Computed single-residue changes in a nanobody against a bacterial heavy-metal-associated domain

The nanobody covered a patch of the target formed by one face of a helix, the end of a second helix and the loop that follows it. The target was a heavy-metal-associated domain-containing protein from Bacteria. The structures and binding outcomes described here are all model predictions, and none is an experimental finding.

Target sequence: MKKINIEVGGMTCEHCVARVTKFVKNVKGVVDVNTSLKENKSYIEANDDVSVDSIKSAIEDAGYKPGKYEIK

Starting nanobody sequence: EVQLQESGGGLVQAGGSLRLSCAASGRTSSIKGMGWFRQAPGKEREFVAEIFRKNGITYYADSVKGRFTISRDNAKNTVYLQMNSLKPEDTAVYYCAAIPETSPTYKYWGQGTQVTVSS

Predicted structure:
Amino acid sequence: MKKINIEVGGMTCEHCVARVTKFVKNVKGVVDVNTSLKENKSYIEANDDVSVDSIKSAIEDAGYKPGKYEIK
Amino acid sequence: EVQLQESGGGLVQAGGSLRLSCAASGRTSSIKGMGWFRQAPGKEREFVAEIFRKNGITYYADSVKGRFTISRDNAKNTVYLQMNSLKPEDTAVYYCAAIPETSPTYKYWGQGTQVTVSS
Repeated sequence: MKKINIEVGGMTCEHCVARVTKFVKNVKGVVDVNTSLKENKSYIEANDDVSVDSIKSAIEDAGYKPGKYEIK
Repeated sequence: EVQLQESGGGLVQAGGSLRLSCAASGRTSSIKGMGWFRQAPGKEREFVAEIFRKNGITYYADSVKGRFTISRDNAKNTVYLQMNSLKPEDTAVYYCAAIPETSPTYKYWGQGTQVTVSS
């Protein structure tokens, strides 16, 4: 289990947050997602084999811009 | 350019059902998602539901979860809103809308269809 915190550019409303959350949660192996409009970040808990690239792709598919990330 | 045409609105008693349709025409390959909004008299337009082409992901407003279902017919470039267990507070003009590939926001809008739910 690992935690990925990633910047998400272009979110302007709670609907944006909900959309990002849904797209990231659809990635196989993601367990939990908390997306913050205030911080422009998504806090992700996922299985160890989930790649950050999969998370970035999900954010892009939702129409937003992935940025800097941390794995904890 | 994309054109959206709603149909299926009408008058229905509380507890009843209606199915709305929205047909998209024009440059429909440039649309990544479609959705429904509604506006009751004297109120602001509010989000109802959306569905995305690539992954089929849907999202619903809390006020309609469990009662409304959005679906998509890829072959016809048409989305549907199945509205069950209708309430008088669902009375509104329902608008179809579309999100282009190049934007996270709804850029194309239909003319609206009236849904009236009597008590």

Residues are numbered sequentially along each chain, not by an antibody scheme. In the starting model, Glu50 in CDR2 of the binder held the target's His15 through a hydrogen bond and Arg19 through a salt bridge. Around it, binder residues Phe47, Phe52, Asn55, Ile57 and Tyr59 packed along the first helix, from His15 to Asn26. Lys54 paired with the target's Asp61, and Pro104 in CDR3 made a backbone hydrogen bond to Arg19 and packed on Tyr64. Each design below carried one mutation and was compared with the best design so far, which at first was this starting nanobody.

Leucine in place of Glu50 in CDR2: a worse binder, by prediction. Glu50 had bonded to His15 and formed a salt bridge with Arg19, whereas the model could not place Leu50 reliably. Leucine has no charge to offer Arg19, which probably accounts for the loss. The starting nanobody remained the reference.

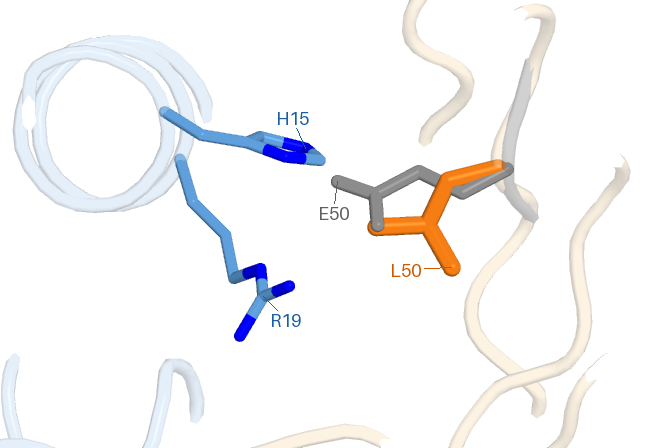
Close-up of leucine in place of Glu50, laid onto the earlier design's pose, with the old side chain gray, the new one orange and the target's His15 and Arg19 blue. Only one of the repeated predictions is pictured each time, with dashes for its possible hydrogen bonds; only those that persist from model to model count as bonds in the text.

Aspartate in place of Glu50 on the target: probable impairment, according to the model. This mutation kept the negative charge that had faced Arg19 but shortened the side chain, and again no reliable placement was obtained. The shorter reach may have made the paired contacts with His15 and Arg19 hard to keep. The design was set aside.

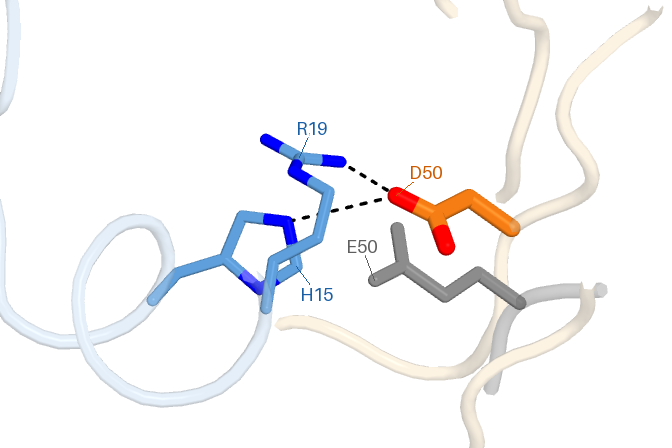
Close-up of aspartate in place of Glu50, with the target's His15 and Arg19.

Incorporating alanine in place of Asn55, also in CDR2, was predicted to reduce affinity. Asn55 had packed on the target's Phe23, and the model gave no dependable position for Ala55. Alanine is much smaller, so it probably left Phe23 less well covered. The starting nanobody was still the best design so far.

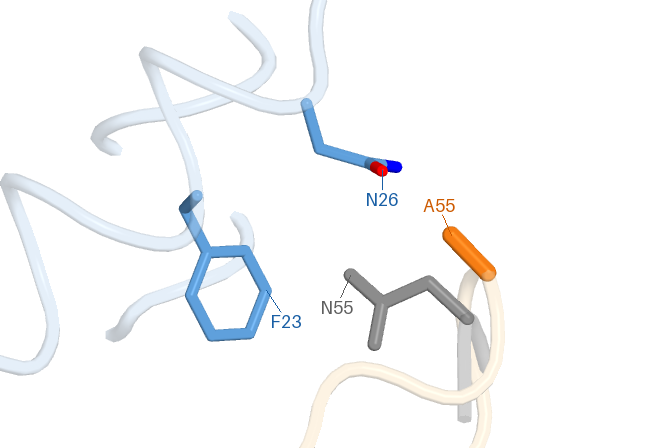
Close-up of alanine in place of Asn55, with the target's Phe23 and Asn26.

With lysine in place of Glu50, binding was predicted to weaken. The mutation reversed the charge at the position that had bonded to His15 and Arg19, and the new side chain could not be placed with confidence. Two positive charges repel, so Lys50 was probably a poor neighbor for Arg19. The mutation was not kept.

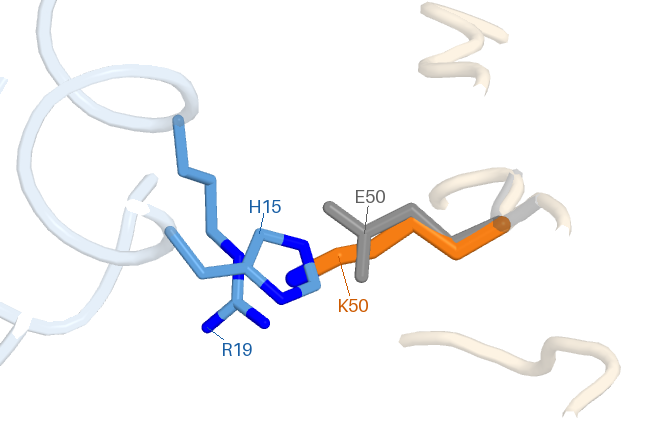
Close-up of lysine in place of Glu50, laid onto the earlier design's pose, with the target's His15 and Arg19.

The predicted affinity of the variant with phenylalanine in place of Tyr59, set against the best design so far, came out ahead. Tyr59, near the end of CDR2, had packed on the target's His15, Ala18 and Lys22. Phe59 kept all three contacts and added Arg19. Losing the polar hydroxyl while keeping the aromatic ring probably suited this packed surface. The design became the new reference.

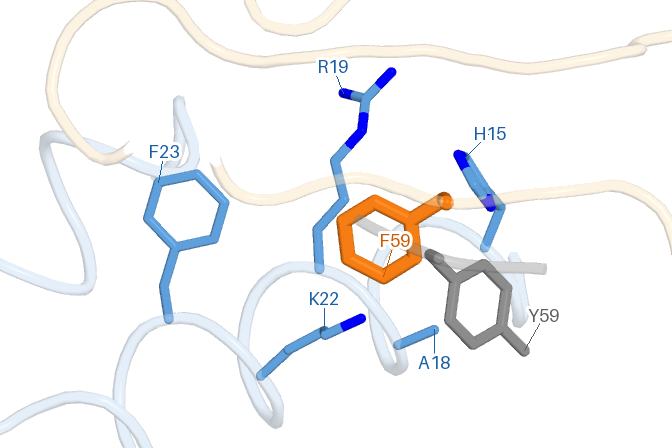
Close-up of phenylalanine in place of Tyr59, with the target's His15, Ala18, Arg19, Lys22 and Phe23.

Engineered into that design, methionine in place of Ile99 was predicted to tighten binding to the target. Ile99, in CDR3, had made only marginal contact with Arg19, while Met99 packed against it. Methionine's longer, unbranched side chain probably helped it cover the arginine. This mutation was carried forward together with Phe59.

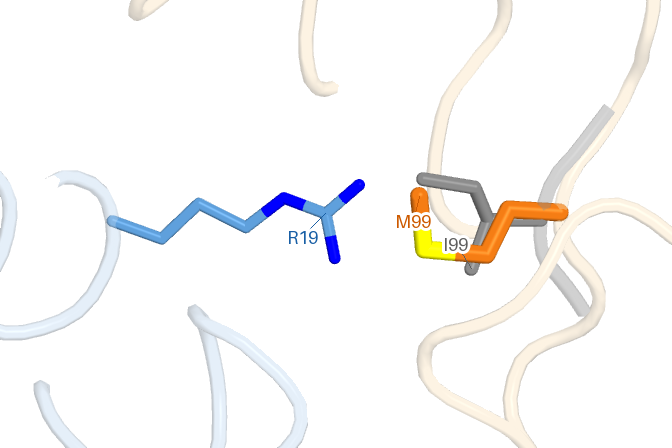
Close-up of methionine in place of Ile99, with the target's Arg19.

Leucine in place of Tyr106 in CDR3: a much worse binder, by prediction. Tyr106 had only grazed Arg19, and Leu106 had no reliable placement. So slight a contact does not explain so large a drop. The mutation removed an aromatic ring and a hydroxyl, but the model did not show what either had been doing. Tyr106 was retained.

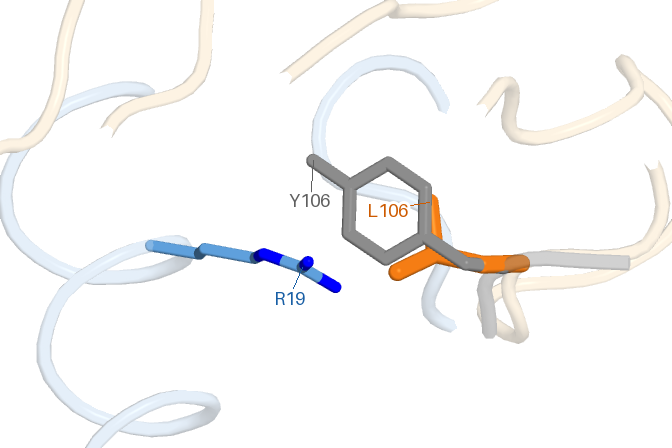
Close-up of leucine in place of Tyr106, with the target's Arg19.

Isoleucine in place of Asn55 on the target: probable wash, according to the model. Asn55 had packed on Phe23, and so did Ile55. Isoleucine gave up the polar amide but kept enough bulk to cover the phenylalanine, which may be why little changed. With no clear gain, the best design so far kept Asn55.

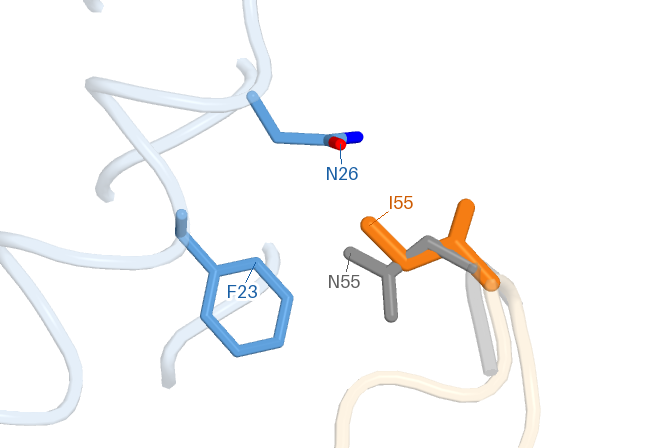
Close-up of isoleucine in place of Asn55, with the target's Phe23 and Asn26.

Incorporating tryptophan in place of Phe52 in CDR2 was predicted to reduce affinity. Phe52 had packed on Arg19 and Phe23. Trp52 kept both contacts, and its side chain gained a hydrogen bond to the backbone of Asp61. The listed contacts therefore do not explain the loss, though the larger ring system may have fitted less comfortably. Phe52 stayed.

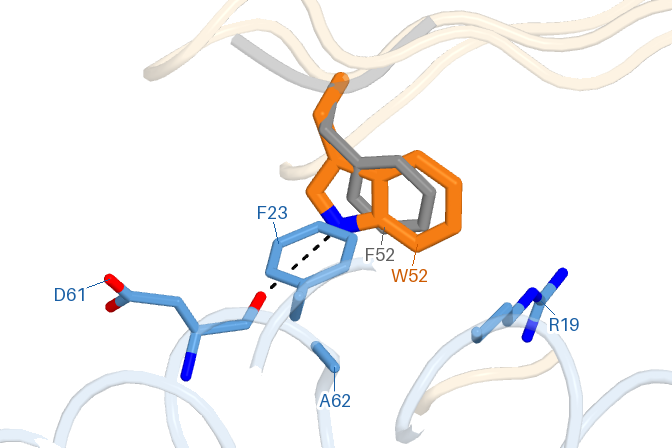
Close-up of tryptophan in place of Phe52, with the target's Arg19, Phe23, Asp61 and Ala62.

With tryptophan in place of Met99, binding was predicted to weaken greatly. Met99 had packed on Arg19; Trp99 did the same and also reached Gly63 in the target's loop. The extra contact did not bring a better prediction, and the contacts alone leave the result unexplained. Tryptophan's bulk may have carried a cost elsewhere. Met99 was retained.

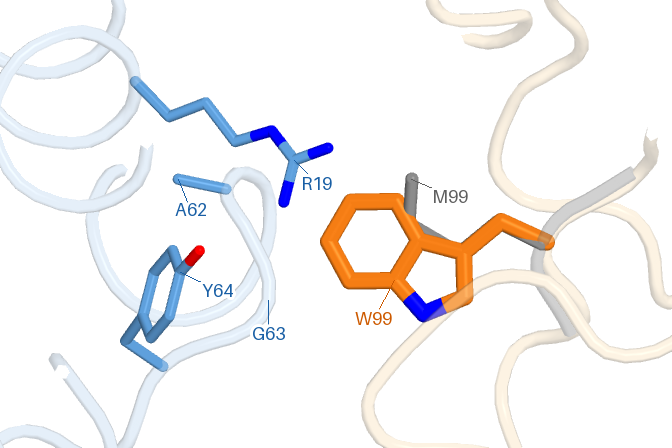
Close-up of tryptophan in place of Met99, with the target's Arg19, Ala62, Gly63 and Tyr64.

The predicted affinity of the variant with tyrosine in place of Phe59, set against the best design so far, came out far behind. This restored the original residue, now alongside Met99. Phe59 had packed on His15, Ala18, Arg19, Lys22 and Phe23, while Tyr59 kept only His15, Ala18 and Lys22. The added hydroxyl probably suited this packed site less well, in line with the earlier comparison. Phe59 was kept.

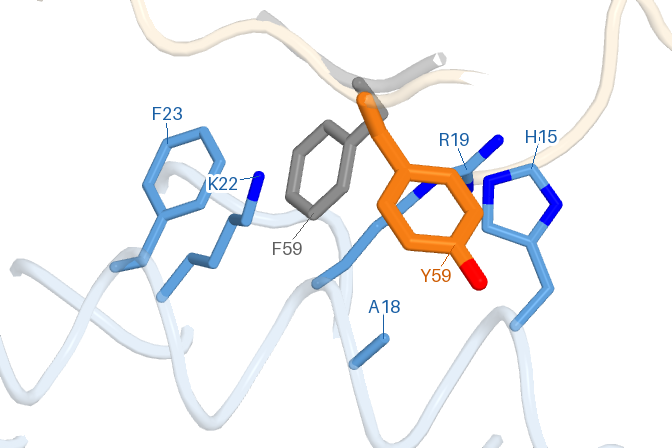
Close-up of tyrosine in place of Phe59, with the target's His15, Ala18, Arg19, Lys22 and Phe23.

Engineered into the best design so far, glutamate in place of Phe59 was predicted to loosen binding to the target greatly. Glu59 formed a salt bridge with Lys22 and still packed on Ala18 and Lys22, but contact with His15, Arg19 and Phe23 was gone. One new charge pair probably could not make up for the lost aromatic packing. The mutation was dropped.

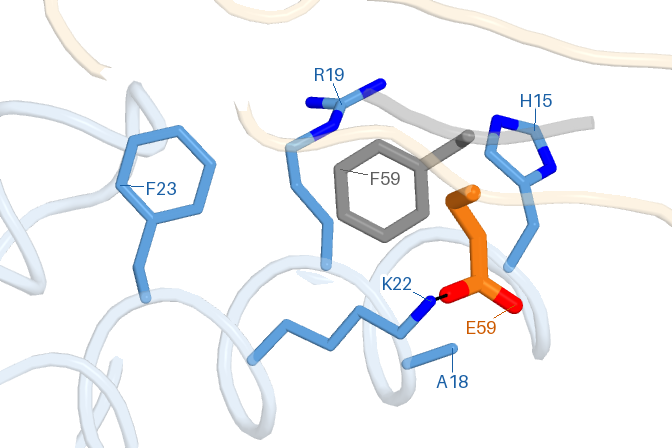
Close-up of glutamate in place of Phe59, with the target's His15, Ala18, Arg19, Lys22 and Phe23.

Glutamate in place of Lys32 in CDR1: a much worse binder, by prediction. Lys32 had lightly touched Asp61 and Gly63, and Glu32 made no lasting contact with the target. Elsewhere, the binder's Glu50 gained packing on His15, while its Lys54 lost packing on Asp61. Placing a negative charge near the acidic Asp61 was probably unfavorable. Lys32 remained.

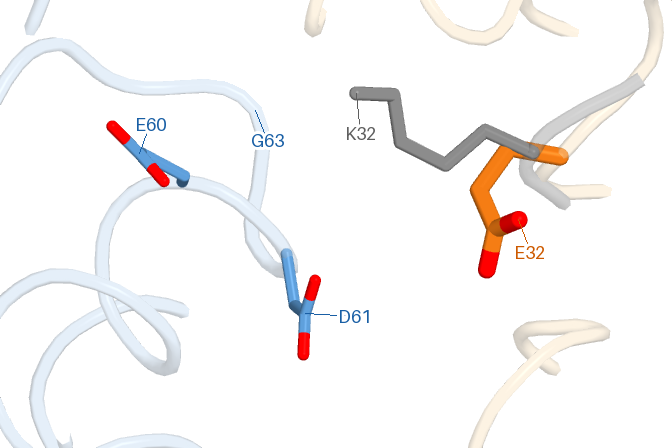
Close-up of glutamate in place of Lys32, with the target's Glu60, Asp61 and Gly63.

Aspartate in place of Phe59 on the target: probable severe impairment, according to the model. The broad packing of Phe59, from His15 to Phe23, was replaced by a side chain with no dependable position. Aspartate is small and charged, so it probably could not cover the surface that the aromatic ring had covered. The best design so far was unchanged.

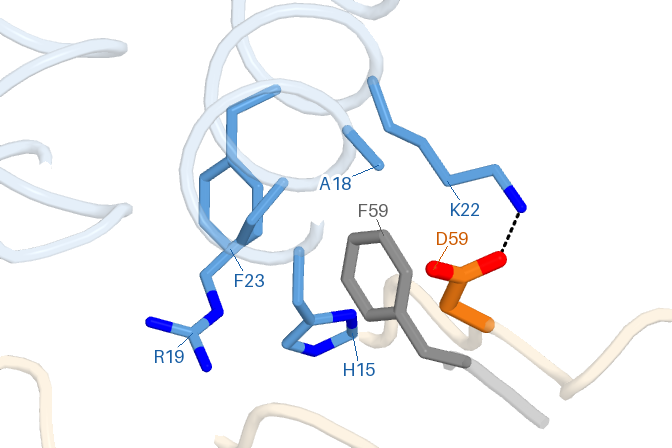
Close-up of aspartate in place of Phe59, with the target's His15, Ala18, Arg19, Lys22 and Phe23.

Incorporating tyrosine in place of Phe52 was predicted to boost affinity greatly. Phe52 had packed on Arg19 and Phe23. Tyr52 still packed on Phe23, exchanged its packing on Arg19 for a hydrogen bond, and added both packing on Ala62 and a side-chain hydrogen bond to that residue's backbone. Tyrosine probably succeeded by keeping the aromatic ring while adding a polar group. It joined Phe59 and Met99 in the new best design.

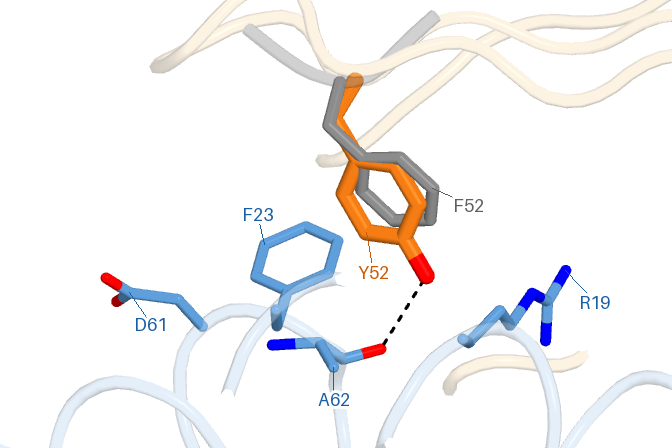
Close-up of tyrosine in place of Phe52, with the target's Arg19, Phe23, Asp61 and Ala62.

With methionine in place of Phe59, binding was predicted to weaken. Met59 still packed on His15, Ala18 and Arg19 but lost Lys22 and Phe23. Methionine is nonpolar yet lacks an aromatic ring, which probably left it covering less of the helix. Phe59 was kept.

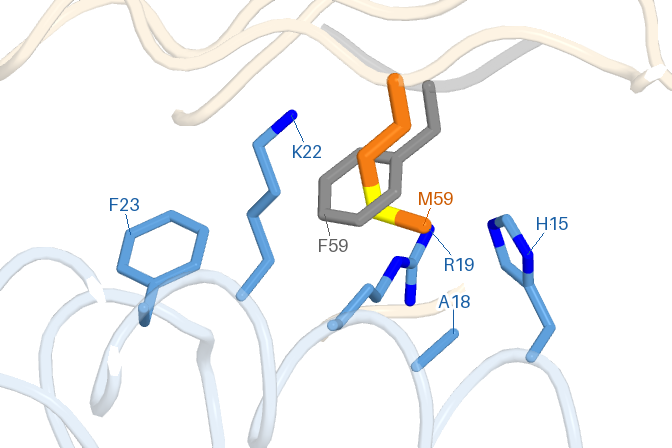
Close-up of methionine in place of Phe59, with the target's His15, Ala18, Arg19, Lys22 and Phe23.

The overall best design therefore carried three mutations: phenylalanine in place of Tyr59, methionine in place of Ile99 and tyrosine in place of Phe52. It was predicted to bind far better than the starting nanobody, with a confidently modelled interface.

Final nanobody sequence: EVQLQESGGGLVQAGGSLRLSCAASGRTSSIKGMGWFRQAPGKEREFVAEIYRKNGITFYADSVKGRFTISRDNAKNTVYLQMNSLKPEDTAVYYCAAMPETSPTYKYWGQGTQVTVSS

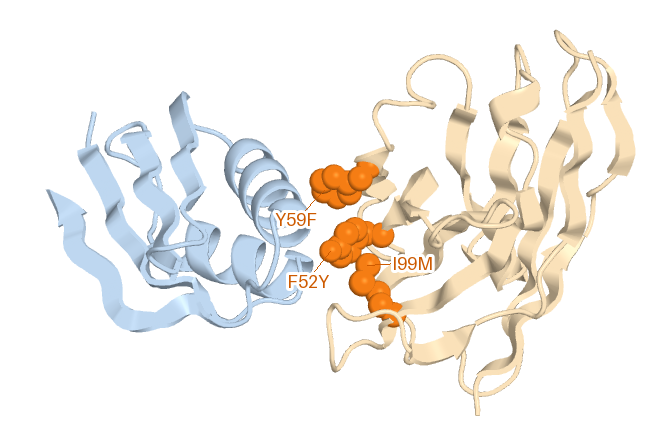
The whole final complex, with the target pale blue, the binder pale orange and the side chains that differ from the start shown as orange spheres.

For this target, the predictions favored a CDR2 that covers the helix from His15 to Phe23 and reaches across to Ala62. Position 50 called for glutamate, facing His15 and Arg19; a neutral, shorter or positively charged replacement was predicted to be worse. Position 59 favored phenylalanine, with tyrosine, methionine and both acidic residues all falling behind. At position 52, tyrosine was preferred to phenylalanine, and the larger tryptophan was best avoided. Position 55 needed enough bulk to cover Phe23: asparagine and isoleucine were about equal, while alanine was worse.

Outside CDR2, methionine at position 99 was favored over isoleucine and tryptophan, although contacts did not explain tryptophan's poor showing. Lysine at position 32 suited the neighborhood of Asp61 better than glutamate did. Tyr106 was worth keeping over leucine, for reasons the model left unclear. Phe47, Lys54, Ile57 and Pro104 also contributed contacts in the final model, but they were never varied, so their importance remains untested. A recurring caution is that an added contact did not guarantee a better prediction, as the tryptophans at positions 52 and 99 and the glutamate at position 59 showed.